# Fitting an antibody to an acidic site on a HicB-like antitoxin

A surface that mixes carboxylates with exposed aromatic rings and prolines poses a chemical problem: a binder has to cover the nonpolar patches while compensating any charged groups it takes out of water. The site considered here, on a HicB-like antitoxin domain-containing protein from Fructobacillus, is such a surface, and the binder is an antibody Fv. All structures are computed models, and all binding outcomes are predictions drawn from them rather than measurements.

Target: MDKEIEFVMSYPVVIHQEDDMFWASVPDVPSAFTTGATVEEILVKIKEAIELALSTTLVVPEPTKFSGVDAEDGFVQMVTVSLIDYLRASSKTIRKNVTVPSYLSELAKKNGDNVSEILTKALEKRYGIG

Starting design: VH: QVQLVQSGAEVKKPGASVKLSCKASGYTFTSGNINWVRQAPGQGLEWIGRINPRNGKTSYAQKFQGRATLTADESTSTAYMELSSLRSEDTAVYFCARRGRGGPNRGFAYWGQGTLVTVSS VL: DIQMTQSPSSLSASVGDRVTITCRASQSIYAWLNWYQQKPGKAPKLLIYAASRLQSGVPSRFSGSGSGTDFTLTISSLQPEDFATYYCQQSFIVPRTFGQGTKVEIK

Predicted structure:
Amino acid sequence: MDKEIEFVMSYPVVIHQEDDMFWASVPDVPSAFTTGATVEEILVKIKEAIELALSTTLVVPEPTKFSGVDAEDGFVQMVTVSLIDYLRASSKTIRKNVTVPSYLSELAKKNGDNVSEILTKALEKRYGIG
Amino acid sequence: QVQLVQSGAEVKKPGASVKLSCKASGYTFTSGNINWVRQAPGQGLEWIGRINPRNGKTSYAQKFQGRATLTADESTSTAYMELSSLRSEDTAVYFCARRGRGGPNRGFAYWGQGTLVTVSS
Amino acid sequence: DIQMTQSPSSLSASVGDRVTITCRASQSIYAWLNWYQQKPGKAPKLLIYAASRLQSGVPSRFSGSGSGTDFTLTISSLQPEDFATYYCQQSFIVPRTFGQGTKVEIK
């Protein structure tokens, strides 16, 4: 059974109507903010804004519990985001020195295998990514 | 430009009531709550309550429940706070305030100038 | 109700000093914390919202940090106009509650 790490987070999004538009803000991710003509539009846009904001940091904020949020003159919608694609896009390739049995190294060489690619896929599978 | 302009200072005797006003401009009055905050001389800030001008829904701090009454008049873009059974400890500057644009997590970005209420015999 | 406790109640500092004010909530308020500056005879002025976001028009020497129960307002290089009283305030639940204030005075 593969070990799985979930990078799926649900954040409360506060939505209200002002100036004939819907406004969405994310208390736990203050840089995530958008406006739009419909709730459906802003939910798509705010999901993208959260994913972008979180992809630029190493720390993922703890989501506020839905039942604790005071929305004042608006309402709360939980928005689920997946961080895996942003982590992949923001990561740089680094060099790692590893030791492998020589017969495996020779087999990979004979078959034209990309060892870095194989290692990357194995790590992704090990952590349930991908 | 959001502005909140409050009524002038009041001097009252213990047991009386006072009704303060907060006229809003520069935004759609029904788009956000009006909050009321007071500050006794030399003391900190104390939230009294808020009103949603669109539907009249109110919330009060327990200390003021039953003594404070918040109302709003959409036609004049004016919120009101009435405080009854005044005591000397109700002497304070009373502010109205509105959250910043973009939601309740924006804090009170807009404040009235404050109204001094003095309760003395 | 959520109690907000500020520390210190007052401090003396010189122009150019780094000033740190802390605020503690009696229960988690996540990132729903605001900071205000108030000068005598004036209404409070919003500095920081959502624990760490700088309000428009506020100088960048002000910053906020923290989440959960422990929060900090920092002034990186105190200016003459920064001598004032500072308040934290939670916006997580009703009733809204403020810290007791921190007075920053000239040394």

Binder residues carry H: for the heavy chain or L: for the light chain, and residues without a prefix belong to the target. Numbering is sequential along each chain and follows no antibody scheme. Each trial starts from the running best and is compared with it.

## The acidic loop and the aromatic patch

Problem 1. Do R to Y at position H:50 and R to G at position L:96 together raise, lower or preserve binding?

Solution. They are predicted to lower it greatly, so the starting design remains the running best. Both arginines form salt bridges with D70 and E72 in an acidic loop of the target. The changed binder cannot be placed reliably, so its contacts are unknown. Stripping positive charge from this loop's partners is a plausible cause, but the trial does not separate the changes.

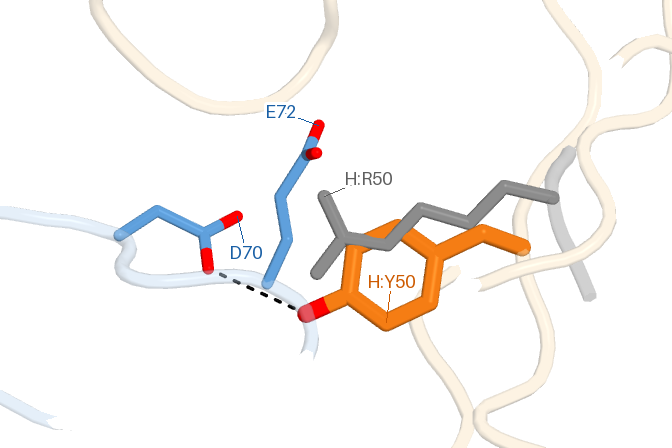
R to Y at position H:50 near D70 and E72, with the old side chain gray, the new one orange and target residues blue. The close-ups each come from a single predicted structure, whose polar contacts are dashed; some don't hold up in repeat predictions, and the text doesn't count them.

Problem 2. Could you say whether N to A at position H:33, with G to P at position H:103, tends to improve or spoil binding?

Solution. The pair tends to improve predicted binding, and both changes are carried forward. In CDR-H3, H:G103 only grazes H16 and S25, whereas proline rests against W23 and F33, aromatic partners that suit its nonpolar ring. Position H:33 makes only faint contact with E72 and D73 before and after.

The surroundings also shift. H:N35 gains a hydrogen bond to E72, H:N52 meets D73, and H:R99 trades its salt bridge with E72 for packing. H:G102 loses its backbone hydrogen bond to S25, and H:P104 leaves E72. This trial alone cannot credit either change.

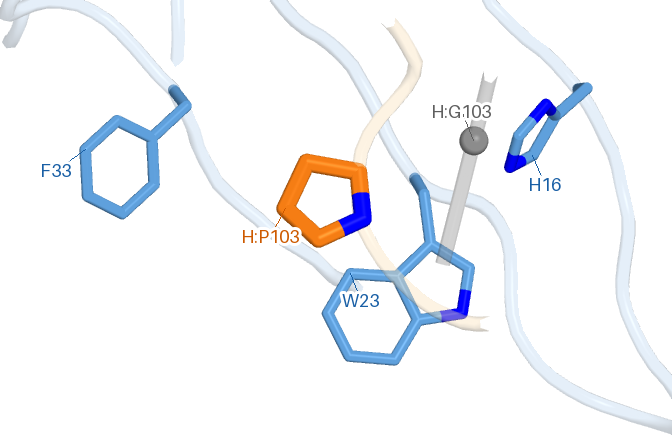
G to P at position H:103 with H16, W23 and F33, the old binder laid onto the new pose.

## The light-chain edge near D28

Problem 3. Would Y to R at position L:30 be considered an affinity-maturing change?

Solution. Yes, it matures predicted affinity and joins the running best. The tyrosine, in CDR-L1, lies against D28 without balancing its charge. Arginine forms a salt bridge with D28 and a hydrogen bond to T64. A long, positive hydrogen-bond donor appears to suit this polar edge better than an aromatic ring.

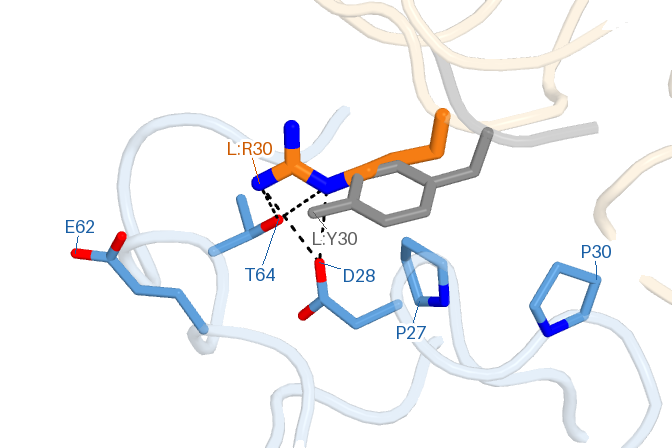
Y to R at position L:30 with P27, D28, P30, E62 and T64.

Problem 4. How does R to M at position L:30 affect this binder compared with the running best?

Solution. It probably underperforms by a wide margin, so arginine stays. Methionine packs against P27 but gives up the salt bridge with D28 and the hydrogen bond to T64. Because methionine is also long and flexible, the result suggests that arginine's value lies in its charged tip.

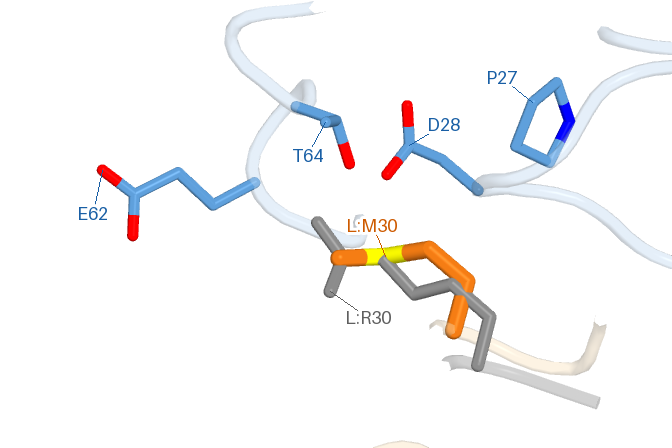
R to M at position L:30 with P27, D28, E62 and T64.

## Around D70 and E72

Problem 5. Do R to K at position H:50 and P to Y at position H:104 raise, lower or preserve binding?

Solution. They lower predicted binding, and neither is kept. Lysine retains the salt bridge with D70 but loses arginine's packing against E72. H:P104 nestles among V14, H16, W23, A24 and S25, while tyrosine instead lies against P30 and F33 and hydrogen-bonds to the target backbone at P30 and S31. Meanwhile H:R99 exchanges its salt bridges with E18 and D73 for one with E72. The larger ring may displace CDR-H3, though lysine could share the blame.

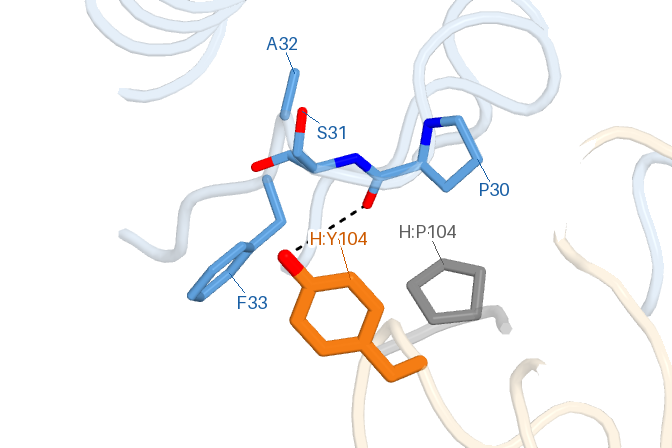
P to Y at position H:104 with target residues P30, S31, A32 and F33, the old binder laid onto the new pose.

Problem 6. Would you expect T to E at position H:28, with R to N at position H:50, to improve or spoil binding?

Solution. In the models the pair seems to do neither, and the running best is unchanged. H:T28 hydrogen-bonds to D19, whereas glutamate finds no lasting partner. At H:50, a hydrogen bond to D70 replaces the salt bridge and the packing against E72. New contacts, from H:S31 to the backbone of Q17 and from H:N52 to E72, may compensate. A positive charge at H:50 appears dispensable in this setting.

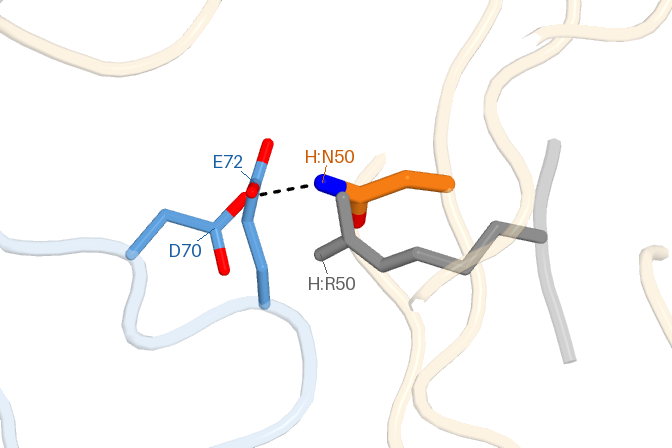
R to N at position H:50 with D70 and E72.

Problem 7. Would R to D at position H:50, with F to L at position L:92, count as affinity maturation?

Solution. No, the pair erodes predicted affinity and is dropped. Aspartate puts a negative charge close to D70 and E72, where arginine supplies a positive one. Leucine keeps the contact with P27 and the backbone hydrogen bond with D70, but loses phenylalanine's contact with T64. Since neutral asparagine is tolerated at H:50, repulsion is a reasonable inference, although the lost packing may also matter.

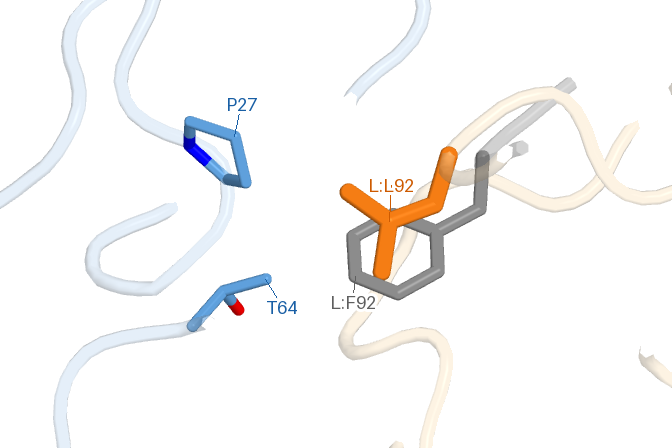
F to L at position L:92 with P27 and T64.

Problem 8. How does a binder with R to L at position H:99 and V to H at position L:94 compare with the running best?

Solution. It probably matches the running best, which stays in place. H:R99 forms salt bridges with E18 and D73, hydrogen-bonds to H16, and lies against H16 and E72. Leucine keeps only the packing against E72. Histidine at L:94 merely brushes D70, where valine sits closely, and H:N52 loses touch with D73. The contacts do not explain why these losses cost so little.

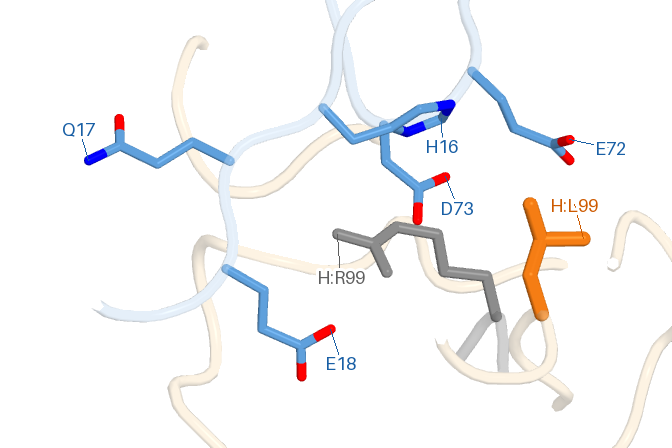
R to L at position H:99 with H16, Q17, E18, E72 and D73.

Problem 9. Does S to N at position L:91 raise, lower or preserve binding?

Solution. It is predicted to lower it, so serine stays. This CDR-L3 serine hardly reaches D70, and asparagine makes no persistent target contact. Elsewhere, H:P103 loses its packing against F33 while H:A33 gains a backbone hydrogen bond to D73. The larger side chain may disturb neighbouring loops, but its own contacts offer no explanation.

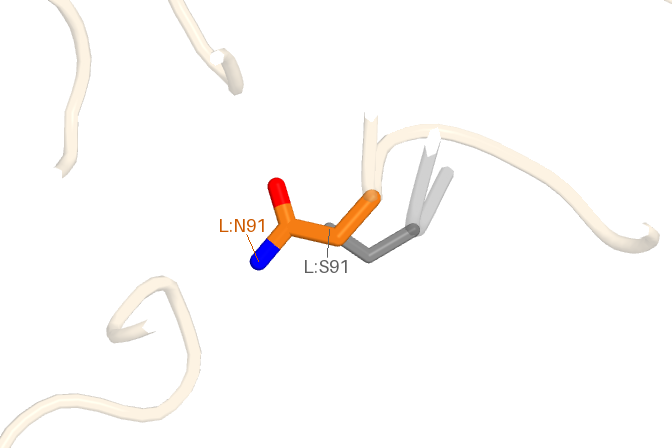
S to N at position L:91, with no target residue near enough to be drawn.

## The heavy-chain loops facing H16 and E18

Problem 10. Could you say whether R to Y at position H:99, with R to M at position H:101, tends to improve or spoil binding?

Solution. The pair tends to spoil predicted binding severely and is discarded. Tyrosine keeps only the packing against E72 from H:R99's network. Methionine still lies against E18 but lacks H:R101's salt bridges with E18 and D19. H:G32 gains a backbone hydrogen bond to D73, and L:V94 loses its packing against D70. Because leucine is tolerated at H:99, suspicion falls on the charge lost at H:101, the combined loss of charge, or tyrosine's bulk.

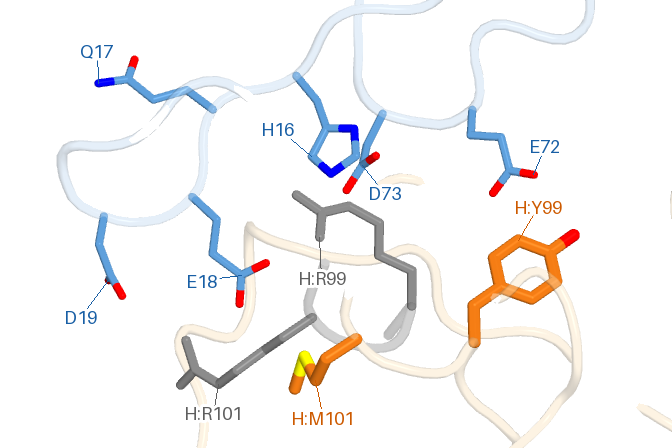
R to Y at position H:99 and R to M at position H:101 with H16, Q17, E18, D19, E72 and D73.

Problem 11. Would P to G at position H:103 be considered an affinity-maturing change?

Solution. No, predicted affinity stays about flat, and proline is retained. Glycine gives up the packing against W23 and F33 but makes a backbone hydrogen bond to H16. Further backbone hydrogen bonds, from H:A33 to D73 and from H:N105 to E72, may offset the loss. This reversal hints that alanine at H:33 matters to the gain in trial 2, although the background now differs at L:30.

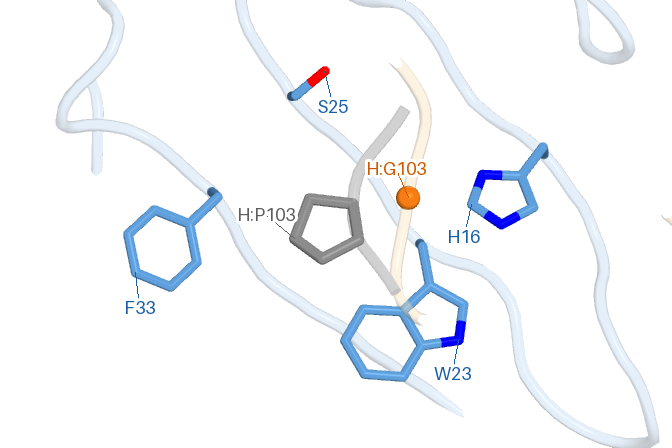
P to G at position H:103 with H16, W23, S25 and F33.

Problem 12. How does G to E at position H:32 affect this binder compared with the running best?

Solution. It probably underperforms, so glycine stays. Glycine only skims D73, whereas glutamate brings its carboxylate close to both E18 and D73. H:R98 and H:R99 lose their salt bridges with E18, although H:R99 gains one with E72. The added acid likely repels the target and unsettles nearby charge pairs.

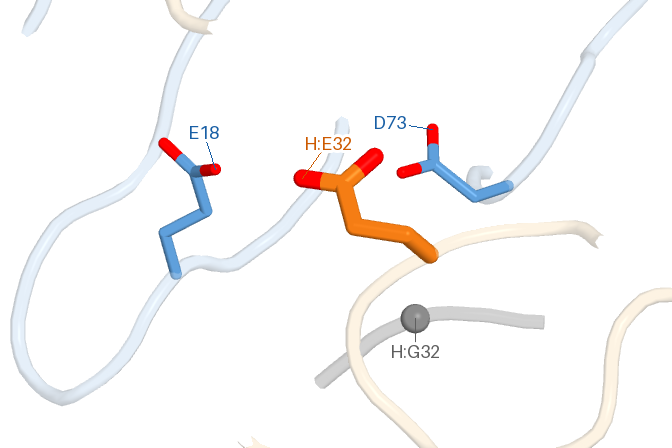
G to E at position H:32 with E18 and D73.

Problem 13. Do R to K at position H:99 and S to N at position L:91 raise, lower or preserve binding?

Solution. They lower predicted binding greatly, and neither is kept. Lysine preserves the charge but none of arginine's salt bridges, making only glancing contact with H16, E72 and D73. Asparagine again finds no stable partner, and packing is lost between H:N52 and D73 and between L:V94 and D70. The drop exceeds that from asparagine alone, so lysine seems to add harm. Lost salt bridges cannot be the whole reason, since leucine loses them too.

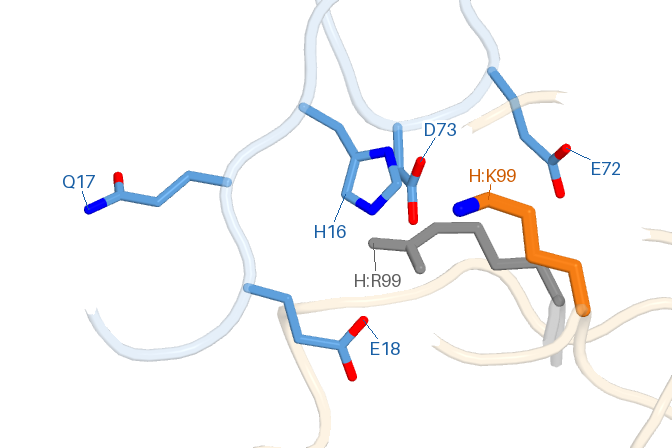
R to K at position H:99 with H16, Q17, E18, E72 and D73.

## The heavy- and light-chain flanks

Problem 14. Would you expect S to L at position H:31, with R to Y at position L:53, to improve or spoil binding?

Solution. The pair tends to improve predicted binding, and both changes are carried forward. Serine touches E18 and hydrogen-bonds to the backbone of D19, while leucine packs against Q17 instead. In CDR-L2, arginine and tyrosine both lie against F33, but an aromatic ring may be the better partner for it. H:A33 also gains a backbone hydrogen bond to D73. Either change, or both, could supply the benefit.

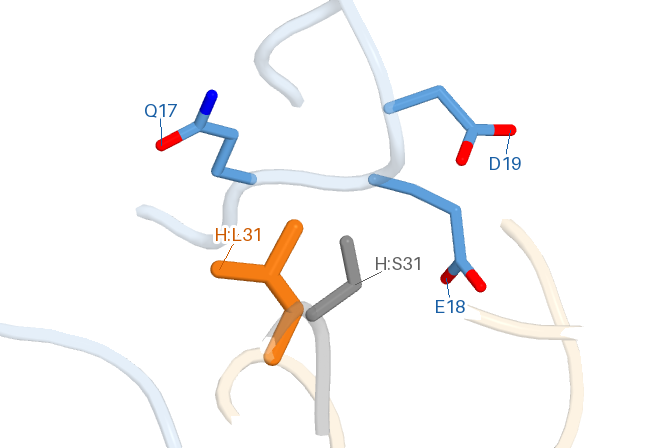
S to L at position H:31 with Q17, E18 and D19.

Problem 15. Would R to A at position H:98, with R to V at position L:30, count as affinity maturation?

Solution. No, the pair erodes predicted affinity and is dropped. Alanine loses the salt bridge with E18 and makes no lasting contact in its place. Valine still touches P30 but loses the salt bridge and packing with D28 and a hydrogen bond to the backbone of E62. H:A33 also stops packing against D73. The result agrees with trial 4 on the value of H:R98's counterpart on the light chain, L:R30, but leaves the share of H:R98 itself unresolved.

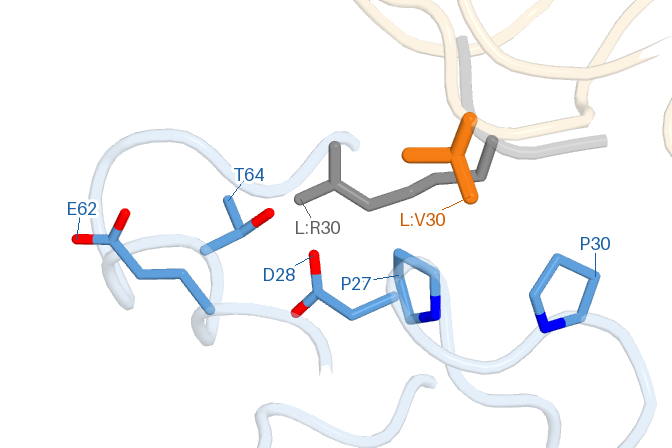
R to V at position L:30 with P27, D28, P30, E62 and T64.

## The whole interface

The overall best design comes from trial 14. It has a confidently modelled interface and is predicted to bind far better than the start. It carries S to L at position H:31, N to A at position H:33, G to P at position H:103, Y to R at position L:30 and R to Y at position L:53.

Final design: VH: QVQLVQSGAEVKKPGASVKLSCKASGYTFTLGAINWVRQAPGQGLEWIGRINPRNGKTSYAQKFQGRATLTADESTSTAYMELSSLRSEDTAVYFCARRGRGPPNRGFAYWGQGTLVTVSS VL: DIQMTQSPSSLSASVGDRVTITCRASQSIRAWLNWYQQKPGKAPKLLIYAASYLQSGVPSRFSGSGSGTDFTLTISSLQPEDFATYYCQQSFIVPRTFGQGTKVEIK

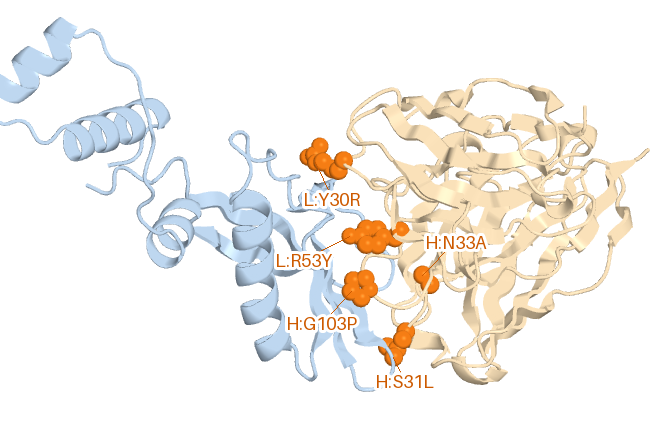
The whole final complex, with the target pale blue, the binder pale orange and side chains that differ from the start as orange spheres.

The predictions favor arginines facing the target's acids: L:R30 at D28, L:R96 and H:R106 at the loop bearing D70 and E72, and H:R98, H:R99 and H:R101 around E18. Only L:R30 is supported by single changes; the others rest on paired changes or modelled contacts. Some charge appears expendable, since designs with asparagine at H:50 or leucine at H:99 hold level.

Around these charges, the models favor nonpolar or aromatic packing, with H:L31 against Q17, L:Y53 against F33, and L:W32 and L:F92 against P27. They also favor small residues at H:32, H:33 and L:91, proline or glycine at H:103, and proline at H:104.

They disfavor acids beside the target's own at H:32 and probably H:50, hydrophobic replacements for L:R30, and removing arginines in pairs. Nor do they support lysine as a stand-in for arginine at H:50 or H:99.